Biochemist: A tyrosine in a target loop stands out at this site. The target is a phosphoesterase from Aliarcobacter cibarius, or possibly one domain of it: MNIGLISDSHHKIEYLKACIDFLKQDGCEYLIHAGDICSLEGLNILKDSNLKYIAIFGNNDRNLFEYSSNFNIKTEPYYFKIKDISFKLMHIPNYLVPDSNIVIFGHTHKFHCEYINKTLFLNSGEVCAREKPIIECAKLEINTNQYIITHYFKNTNENNFMKEEFKYEQ

The starting minibinder has 64 residues: EISLGEQRAASAALEQMLGGISDDVRIERVELLESTEERDIYEVEFVFEGRRYRRTVIDFHFDQ

The two are predicted to dock like this:
Amino acid sequence: MNIGLISDSHHKIEYLKACIDFLKQDGCEYLIHAGDICSLEGLNILKDSNLKYIAIFGNNDRNLFEYSSNFNIKTEPYYFKIKDISFKLMHIPNYLVPDSNIVIFGHTHKFHCEYINKTLFLNSGEVCAREKPIIECAKLEINTNQYIITHYFKNTNENNFMKEEFKYEQ
Amino acid sequence: EISLGEQRAASAALEQMLGGISDDVRIERVELLESTEERDIYEVEFVFEGRRYRRTVIDFHFDQ
Repeated sequence: MNIGLISDSHHKIEYLKACIDFLKQDGCEYLIHAGDICSLEGLNILKDSNLKYIAIFGNNDRNLFEYSSNFNIKTEPYYFKIKDISFKLMHIPNYLVPDSNIVIFGHTHKFHCEYINKTLFLNSGEVCAREKPIIECAKLEINTNQYIITHYFKNTNENNFMKEEFKYEQ
Repeated sequence: EISLGEQRAASAALEQMLGGISDDVRIERVELLESTEERDIYEVEFVFEGRRYRRTVIDFHFDQ
């Protein structure tokens, strides 16, 4: 099972579209946006990808509440399952309860990947390249006994994503 | 006496596990278990609807 992870795209809609197109081409079946989408155009890009997507409101998404009935966007914390794997999706990672198999968050604009006490904590970094001139996204592969996380990143002036892989057993 | 971190950990446990419902919940214990440069880890024990729950709460120290 292959899941695309994106966060903090803000107003960089071309970067968001590039990440989604790349993740779709890389075999992702699901898309999770950890918040700070900031615009209706960003929400439309998620919907128009034709991937199964879930998004969360970030702290800069208040103007999107009026559109919430037309998009799969939720208030944090949002709990869901894909097959038998439990997820918690948050934007602001203050005082996290490891009450799901996978906890996904955003806000910090920093990639984070840790496996603690059978809970996987993930932040895919920033799409918007605000803190660094680097566009980031990630792929989560869930296999029978293994999680594989691929951090994809590229400079804003380059065409190709580079990658780093992280693997956790059990 | 409990610290500010312990108070926040208890609130976070209730909010994330129970959706902020507080009238039928009793906090039994909040304890700082570990503290490192990378994180603080708390344990929160509470009773809800006659059942006892114990949950870990992690305060990651993100480099800002």

How do they meet?

Structural biologist: The binder's first helix and second and third strands surround that tyrosine, the target's Tyr95. The binder's Ile58, Phe60 and Phe62 cover a largely hydrophobic patch nearby. These structures and all effects on binding are computed estimates, not measurements.

Biochemist: The first candidate changes the binder's arginine 8 to lysine and threonine 56 to lysine. Stronger binder, weaker binder, or no change?

Structural biologist: Stronger, by prediction, so it becomes the parent sequence. Helix position 8 still touches the target's Tyr95, and strand position 56 its Pro98, while binder Arg55 loses target Val97. These contacts don't explain the gain.

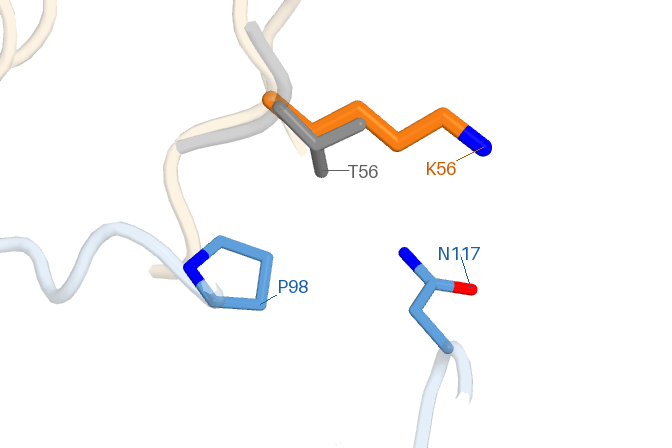
Threonine 56 to lysine near target Pro98 and Asn117, with the old side chain gray, the new one orange and target residues blue. In every panel, a dashed line is a polar contact in that particular model; some don't hold up in repeat predictions, and the text doesn't count them.

Biochemist: Should glycine 5 to arginine, glutamate 38 to lysine and aspartate 63 to arginine bind worse than the parent sequence?

Structural biologist: No, the prediction is about the same, and the parent stays. Helix position 5 only grazes the target's Tyr95, and loop position 38 has no lasting contact either way. Position 63 trades a salt bridge with target Lys110 for a backbone hydrogen bond, so that charge pair seems dispensable.

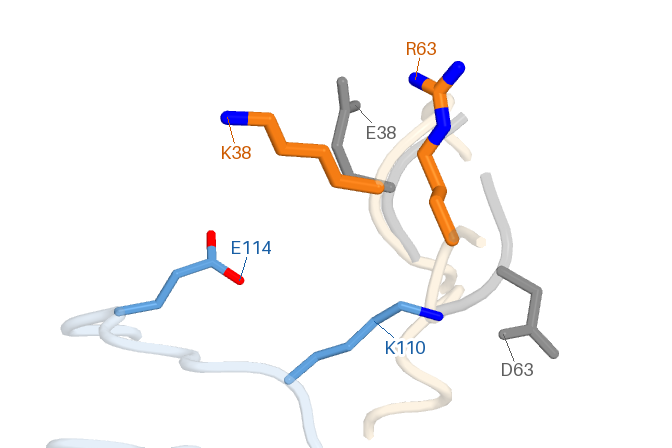
Aspartate 63 to arginine and glutamate 38 to lysine, with target Lys110 and Glu114.

Biochemist: Could alanine 9 to tyrosine with phenylalanine 62 to aspartate give a tighter hold?

Structural biologist: No, a far looser one is predicted, with no reliable placement of the binder. In the parent, loop residue Phe62 lies against the target's Pro93, Phe105, Thr108 and His112, where burying a charge would probably be costly. Tyrosine at helix position 9 might also crowd target Tyr95.

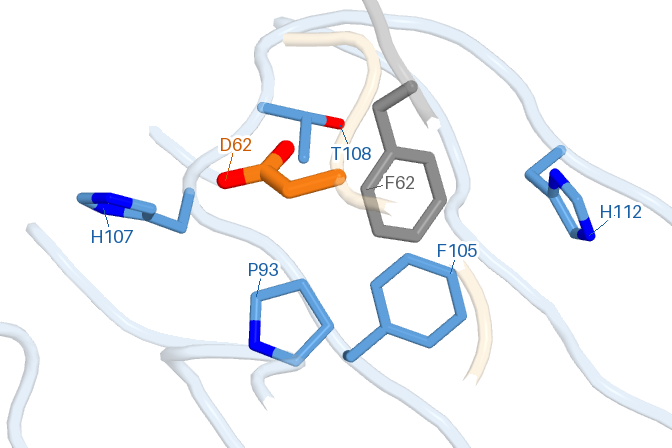
Phenylalanine 62 to aspartate, overlaid on the earlier pose, with target Pro93, Phe105, Thr108 and His112.

Biochemist: How would arginine 39 to glutamate and phenylalanine 60 to tryptophan change engagement?

Structural biologist: They greatly weaken predicted engagement, leaving the pose uncertain. The parent's Arg39, on the second strand, forms a salt bridge with the target's Glu114, which glutamate would likely repel. Phe60, on the third, nestles among target Leu96, His112, Ile116 and Phe121, where tryptophan may not fit.

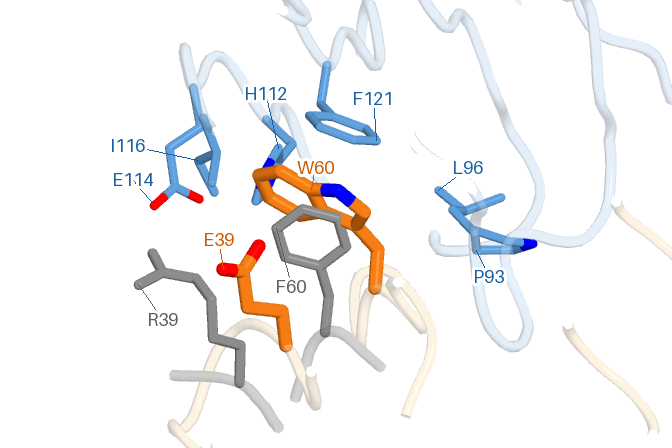
Phenylalanine 60 to tryptophan and arginine 39 to glutamate, overlaid on the earlier pose, with target Leu96, Glu114, Ile116 and Phe121.

Biochemist: Pick the word for lysine 8 to histidine with phenylalanine 60 to alanine: stronger or weaker?

Structural biologist: Weaker, by far, in the prediction, and again no dependable pose emerges. Alanine would leave Phe60's hydrophobic niche mostly empty, though replacing Lys8 beside the target's Tyr95 could contribute.

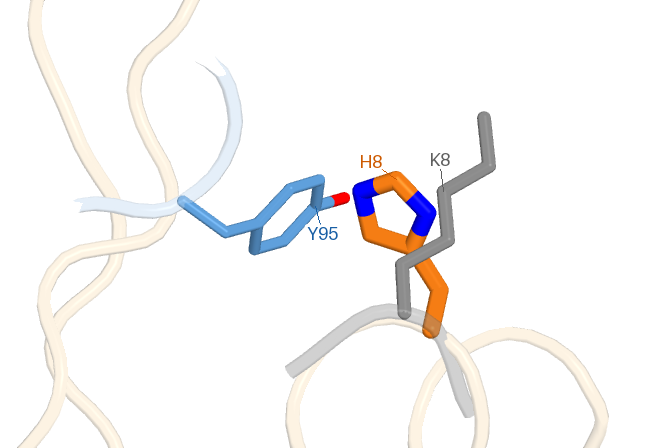
Lysine 8 to histidine, overlaid on the earlier pose, beside target Tyr95.

Biochemist: Which bin takes arginine 39 to phenylalanine with aspartate 59 to leucine: stronger, weaker or unchanged?

Structural biologist: Much weaker, as modelled. Phe39 keeps contact with the target's Ile116 but cannot form the Glu114 salt bridge. Leu59, on the third strand, still touches target Tyr95 but loses aspartate's hydrogen bond to it. Greasy contact apparently cannot replace these polar interactions.

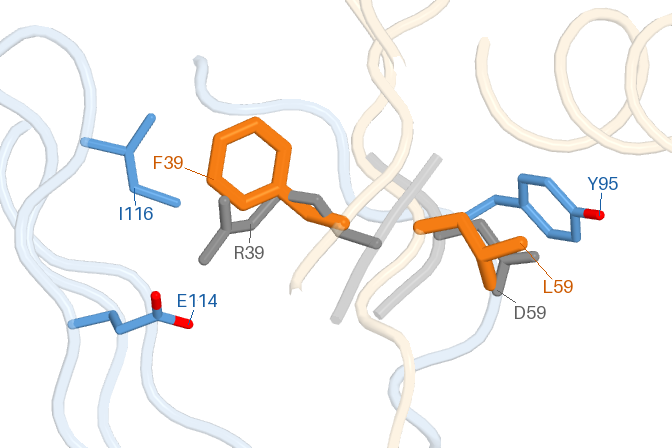
Arginine 39 to phenylalanine and aspartate 59 to leucine, with target Tyr95, Glu114 and Ile116.

Biochemist: Should isoleucine 2 to valine, serine 3 to tyrosine and glycine 19 to alanine bind worse?

Structural biologist: No, they are predicted to bind better, and all three enter the parent sequence. None of these positions had a lasting contact. Now the pose shifts: in the opening loop, Val2 meets the target's Tyr78 and Tyr3 its Phe80 and Lys81, while helix residue Ala19 reaches its Asn94. Binder residues 8, 9 and 12 leave target Tyr95, with Lys8 moving to Tyr79. The new contacts may help, as may alanine's preference for helices.

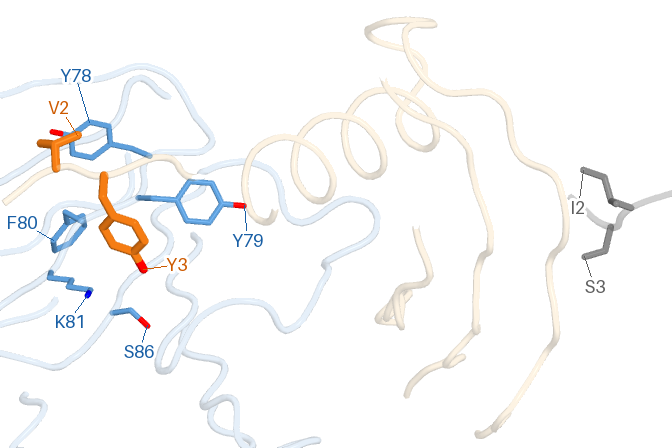
Serine 3 to tyrosine and isoleucine 2 to valine, with the old binder overlaid on the new pose, near target Tyr78, Phe80 and Lys81.

Biochemist: Could leucine 18 to glutamate with arginine 39 to alanine tighten the hold?

Structural biologist: No, the computed hold is far looser. Helix residue Leu18 rests against the target's Tyr95, whereas Glu18 lies by its Tyr79 in a shifted pose. Ala39 loses both target Glu114 and Ile116. A hydrophobic contact and a salt bridge go together, so either could be responsible.

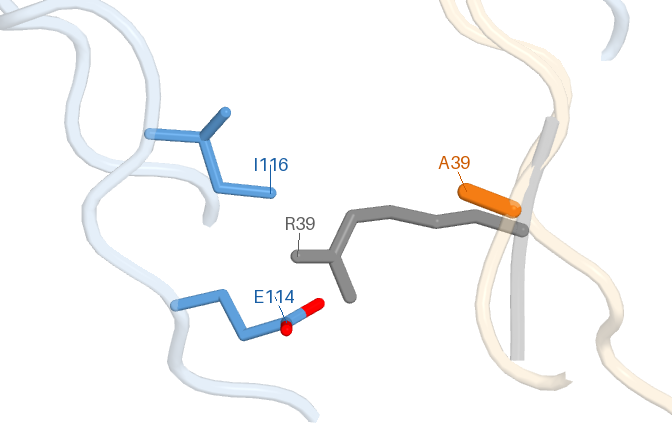
Arginine 39 to alanine, with target Glu114 and Ile116.

Biochemist: What do valine 2 to aspartate and alanine 12 to proline do to engagement?

Structural biologist: They are expected to weaken it greatly. Asp2 loses valine's contact with the target's Tyr78. Position 12 only brushes the target either way, but proline lacks the backbone hydrogen a helix needs and may distort it.

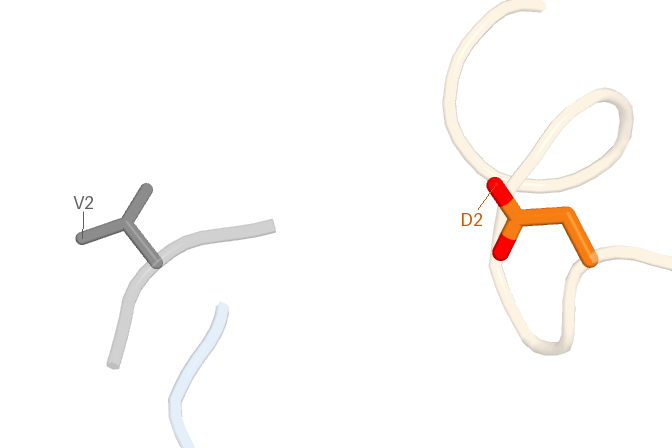
Valine 2 to aspartate, with the old binder overlaid on the new pose and no target residue close enough to draw.

Biochemist: Stronger or weaker for phenylalanine 60 to leucine with phenylalanine 62 to threonine?

Structural biologist: Far weaker, the prediction says, with no trustworthy pose. Both binder rings vanish from the patch spanning the target's Leu96, Phe105 and Phe121, and smaller side chains probably cannot fill it.

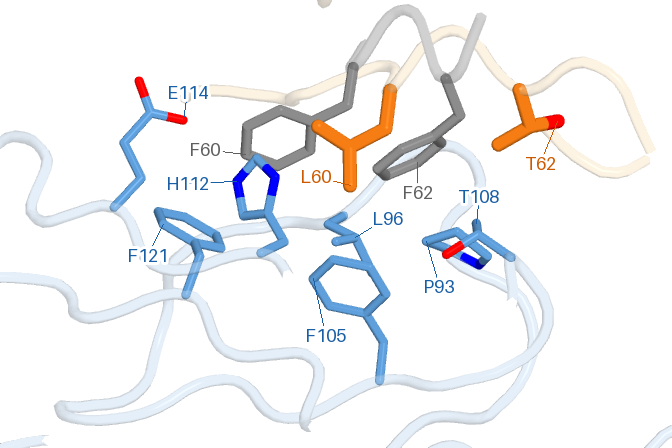
Phenylalanine 60 to leucine and phenylalanine 62 to threonine, with target Pro93, Leu96, Phe105 and Phe121.

Biochemist: Sort glutamate 15 to glutamine with valine 57 to isoleucine: stronger, weaker or no change?

Structural biologist: A much weaker predicted binder. In the parent's helix, Glu15 forms a salt bridge with the target's Lys88 and a hydrogen bond to its Val97 backbone. Neutral Gln15 keeps no lasting contact, while strand residue Ile57 touches target Tyr95 as valine does. That suggests the lost charge matters, without isolating it.

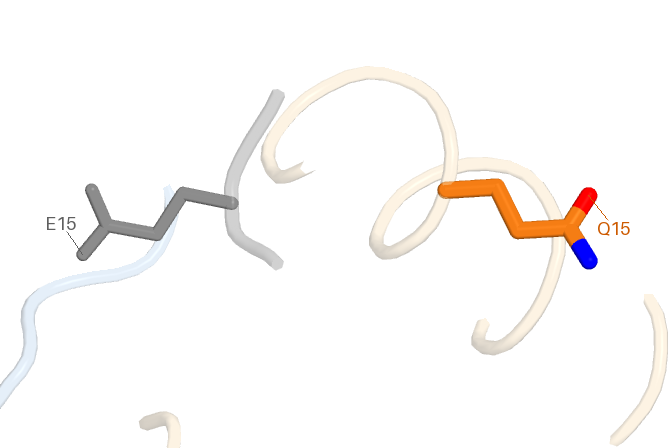
Glutamate 15 to glutamine, with the old binder overlaid on the new pose and no target residue close enough to draw.

Biochemist: Would glutamine 7 to aspartate with glutamate 38 to lysine bind worse than the parent?

Structural biologist: No, better, as computed, and both mutations carry forward. Neither helix position 7 nor loop position 38 steadily touches the target, before or after. Binder Phe62 gains a backbone hydrogen bond to target Lys110, but the cause of the improvement is unclear.

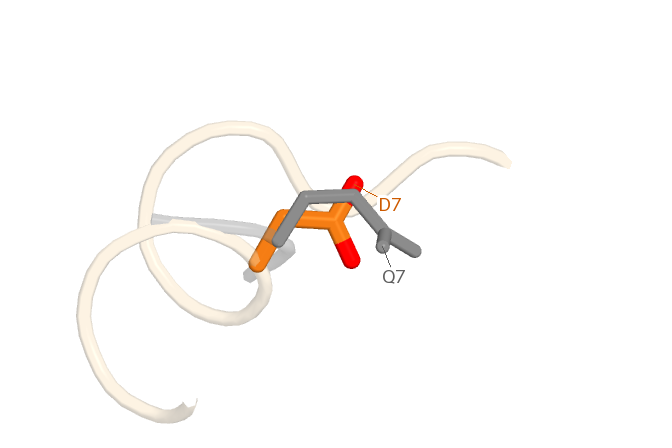
Glutamine 7 to aspartate, with no target residue close enough to draw.

Biochemist: Could arginine 39 to methionine, isoleucine 58 to valine and phenylalanine 60 to valine grip more tightly?

Structural biologist: No, the predicted grip is far looser. Met39 touches the target's Glu114 without a salt bridge. On the third strand, Val58 loses target Ile116, and Val60 leaves the phenylalanine's niche for target Pro93 and Phe105. Both valines add backbone hydrogen bonds, which seemingly cannot offset the lost charge and bulk.

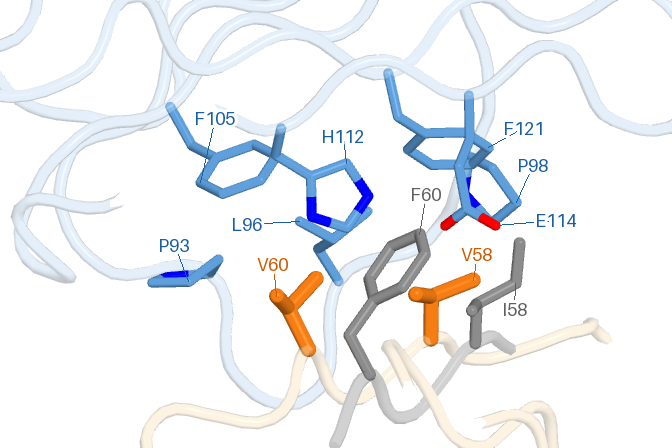
Isoleucine 58 to valine and phenylalanine 60 to valine, with target Pro93, Leu96, Phe105 and Phe121.

Biochemist: How would lysine 8 to leucine and aspartate 59 to methionine alter engagement?

Structural biologist: Predicted engagement is essentially unchanged, so the parent stays. Leu8 keeps the target's Tyr79 and touches its Asp99, losing lysine's hydrogen bond to that backbone. Met59 lies against target Tyr95, as Asp59 does, which in this parent makes no hydrogen bond there. Both positions appear fairly tolerant.

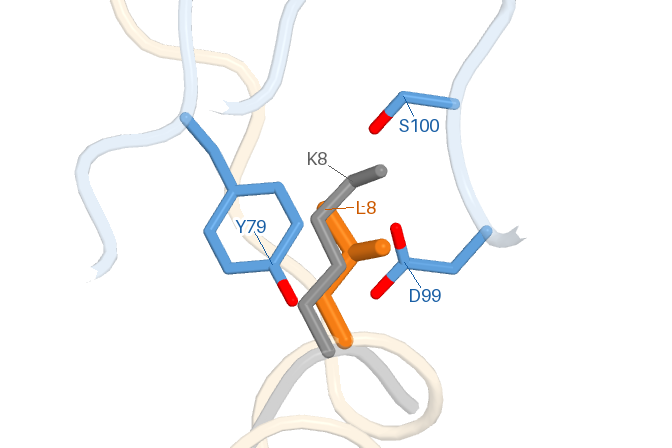
Lysine 8 to leucine, with target Tyr79, Asp99 and Ser100.

Biochemist: And leucine 14 to valine with aspartate 63 to tyrosine, stronger or weaker?

Structural biologist: Much weaker, according to the model. Loop residue Tyr63 gains contact with the target's Thr108 and Lys110, but Val14 loses leucine's faint touch on its Val97. The pose shifts, returning binder Lys8 and Ala12 to target Tyr95. Valine suits helices poorly, which might contribute.

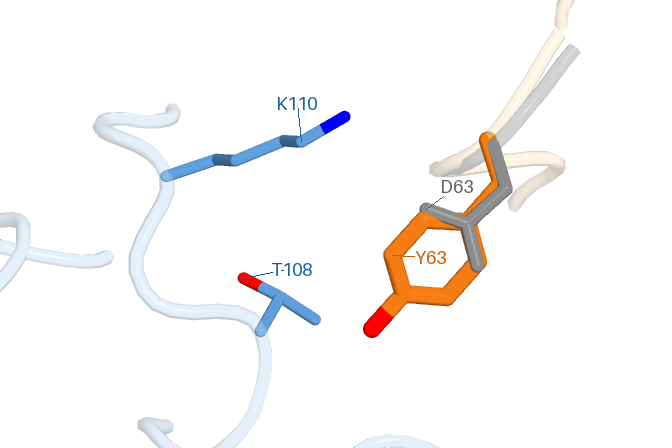
Aspartate 63 to tyrosine, with target Thr108 and Lys110.

Biochemist: Where does leucine 18 to isoleucine with lysine 56 to phenylalanine fall: stronger, weaker or unchanged?

Structural biologist: Far weaker, by prediction. Ile18 still meets the target's Tyr95 and Phe56 its Pro98, but lysine's hydrogen bond to target Asn117 disappears, and binder Glu15 loses target Leu96. The missing bond or a branched residue unsettling the helix could explain it.

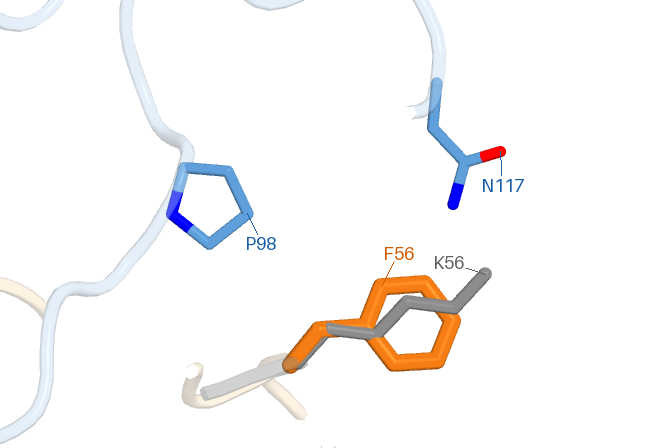
Lysine 56 to phenylalanine, with target Pro98 and Asn117.

Biochemist: Which candidate is best overall?

Structural biologist: The one that adds Asp7 and Lys38 to Val2, Tyr3, Lys8, Ala19 and Lys56. It has a confidently modelled interface and is predicted to bind far better than the start: EVYLGEDKAASAALEQMLAGISDDVRIERVELLESTEKRDIYEVEFVFEGRRYRRKVIDFHFDQ

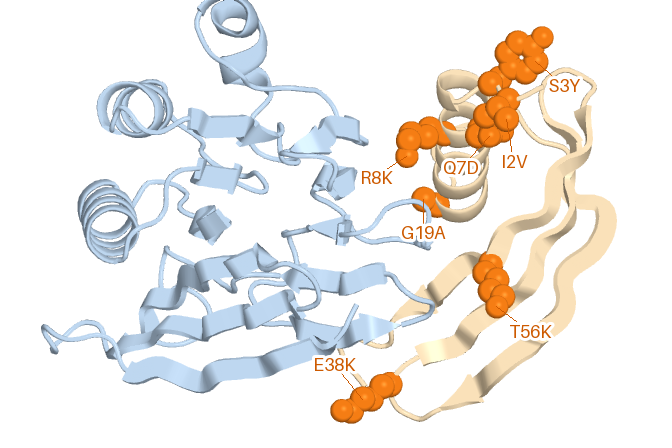
The final complex, with the target pale blue, the binder pale orange and side chains differing from the start as orange spheres.

Biochemist: So what does this target want from a binder?

Structural biologist: Mutations always come in groups here, so individual roles are inferred. The predictions favor phenylalanines at binder positions 60 and 62 over the hydrophobic patch, beside Ile58, whose backbone pairs with the target's Leu96. They favor Arg39 opposite target Glu114, Glu15 opposite target Lys88, Lys56 reaching target Asn117, and Leu18 and Val57 against target Tyr95. Binder positions 8 and 59 seem more flexible in what they accept. The predictions argue against resizing the two phenylalanines, removing the charge at 15 or 39, and putting proline or further beta-branched residues into the first helix.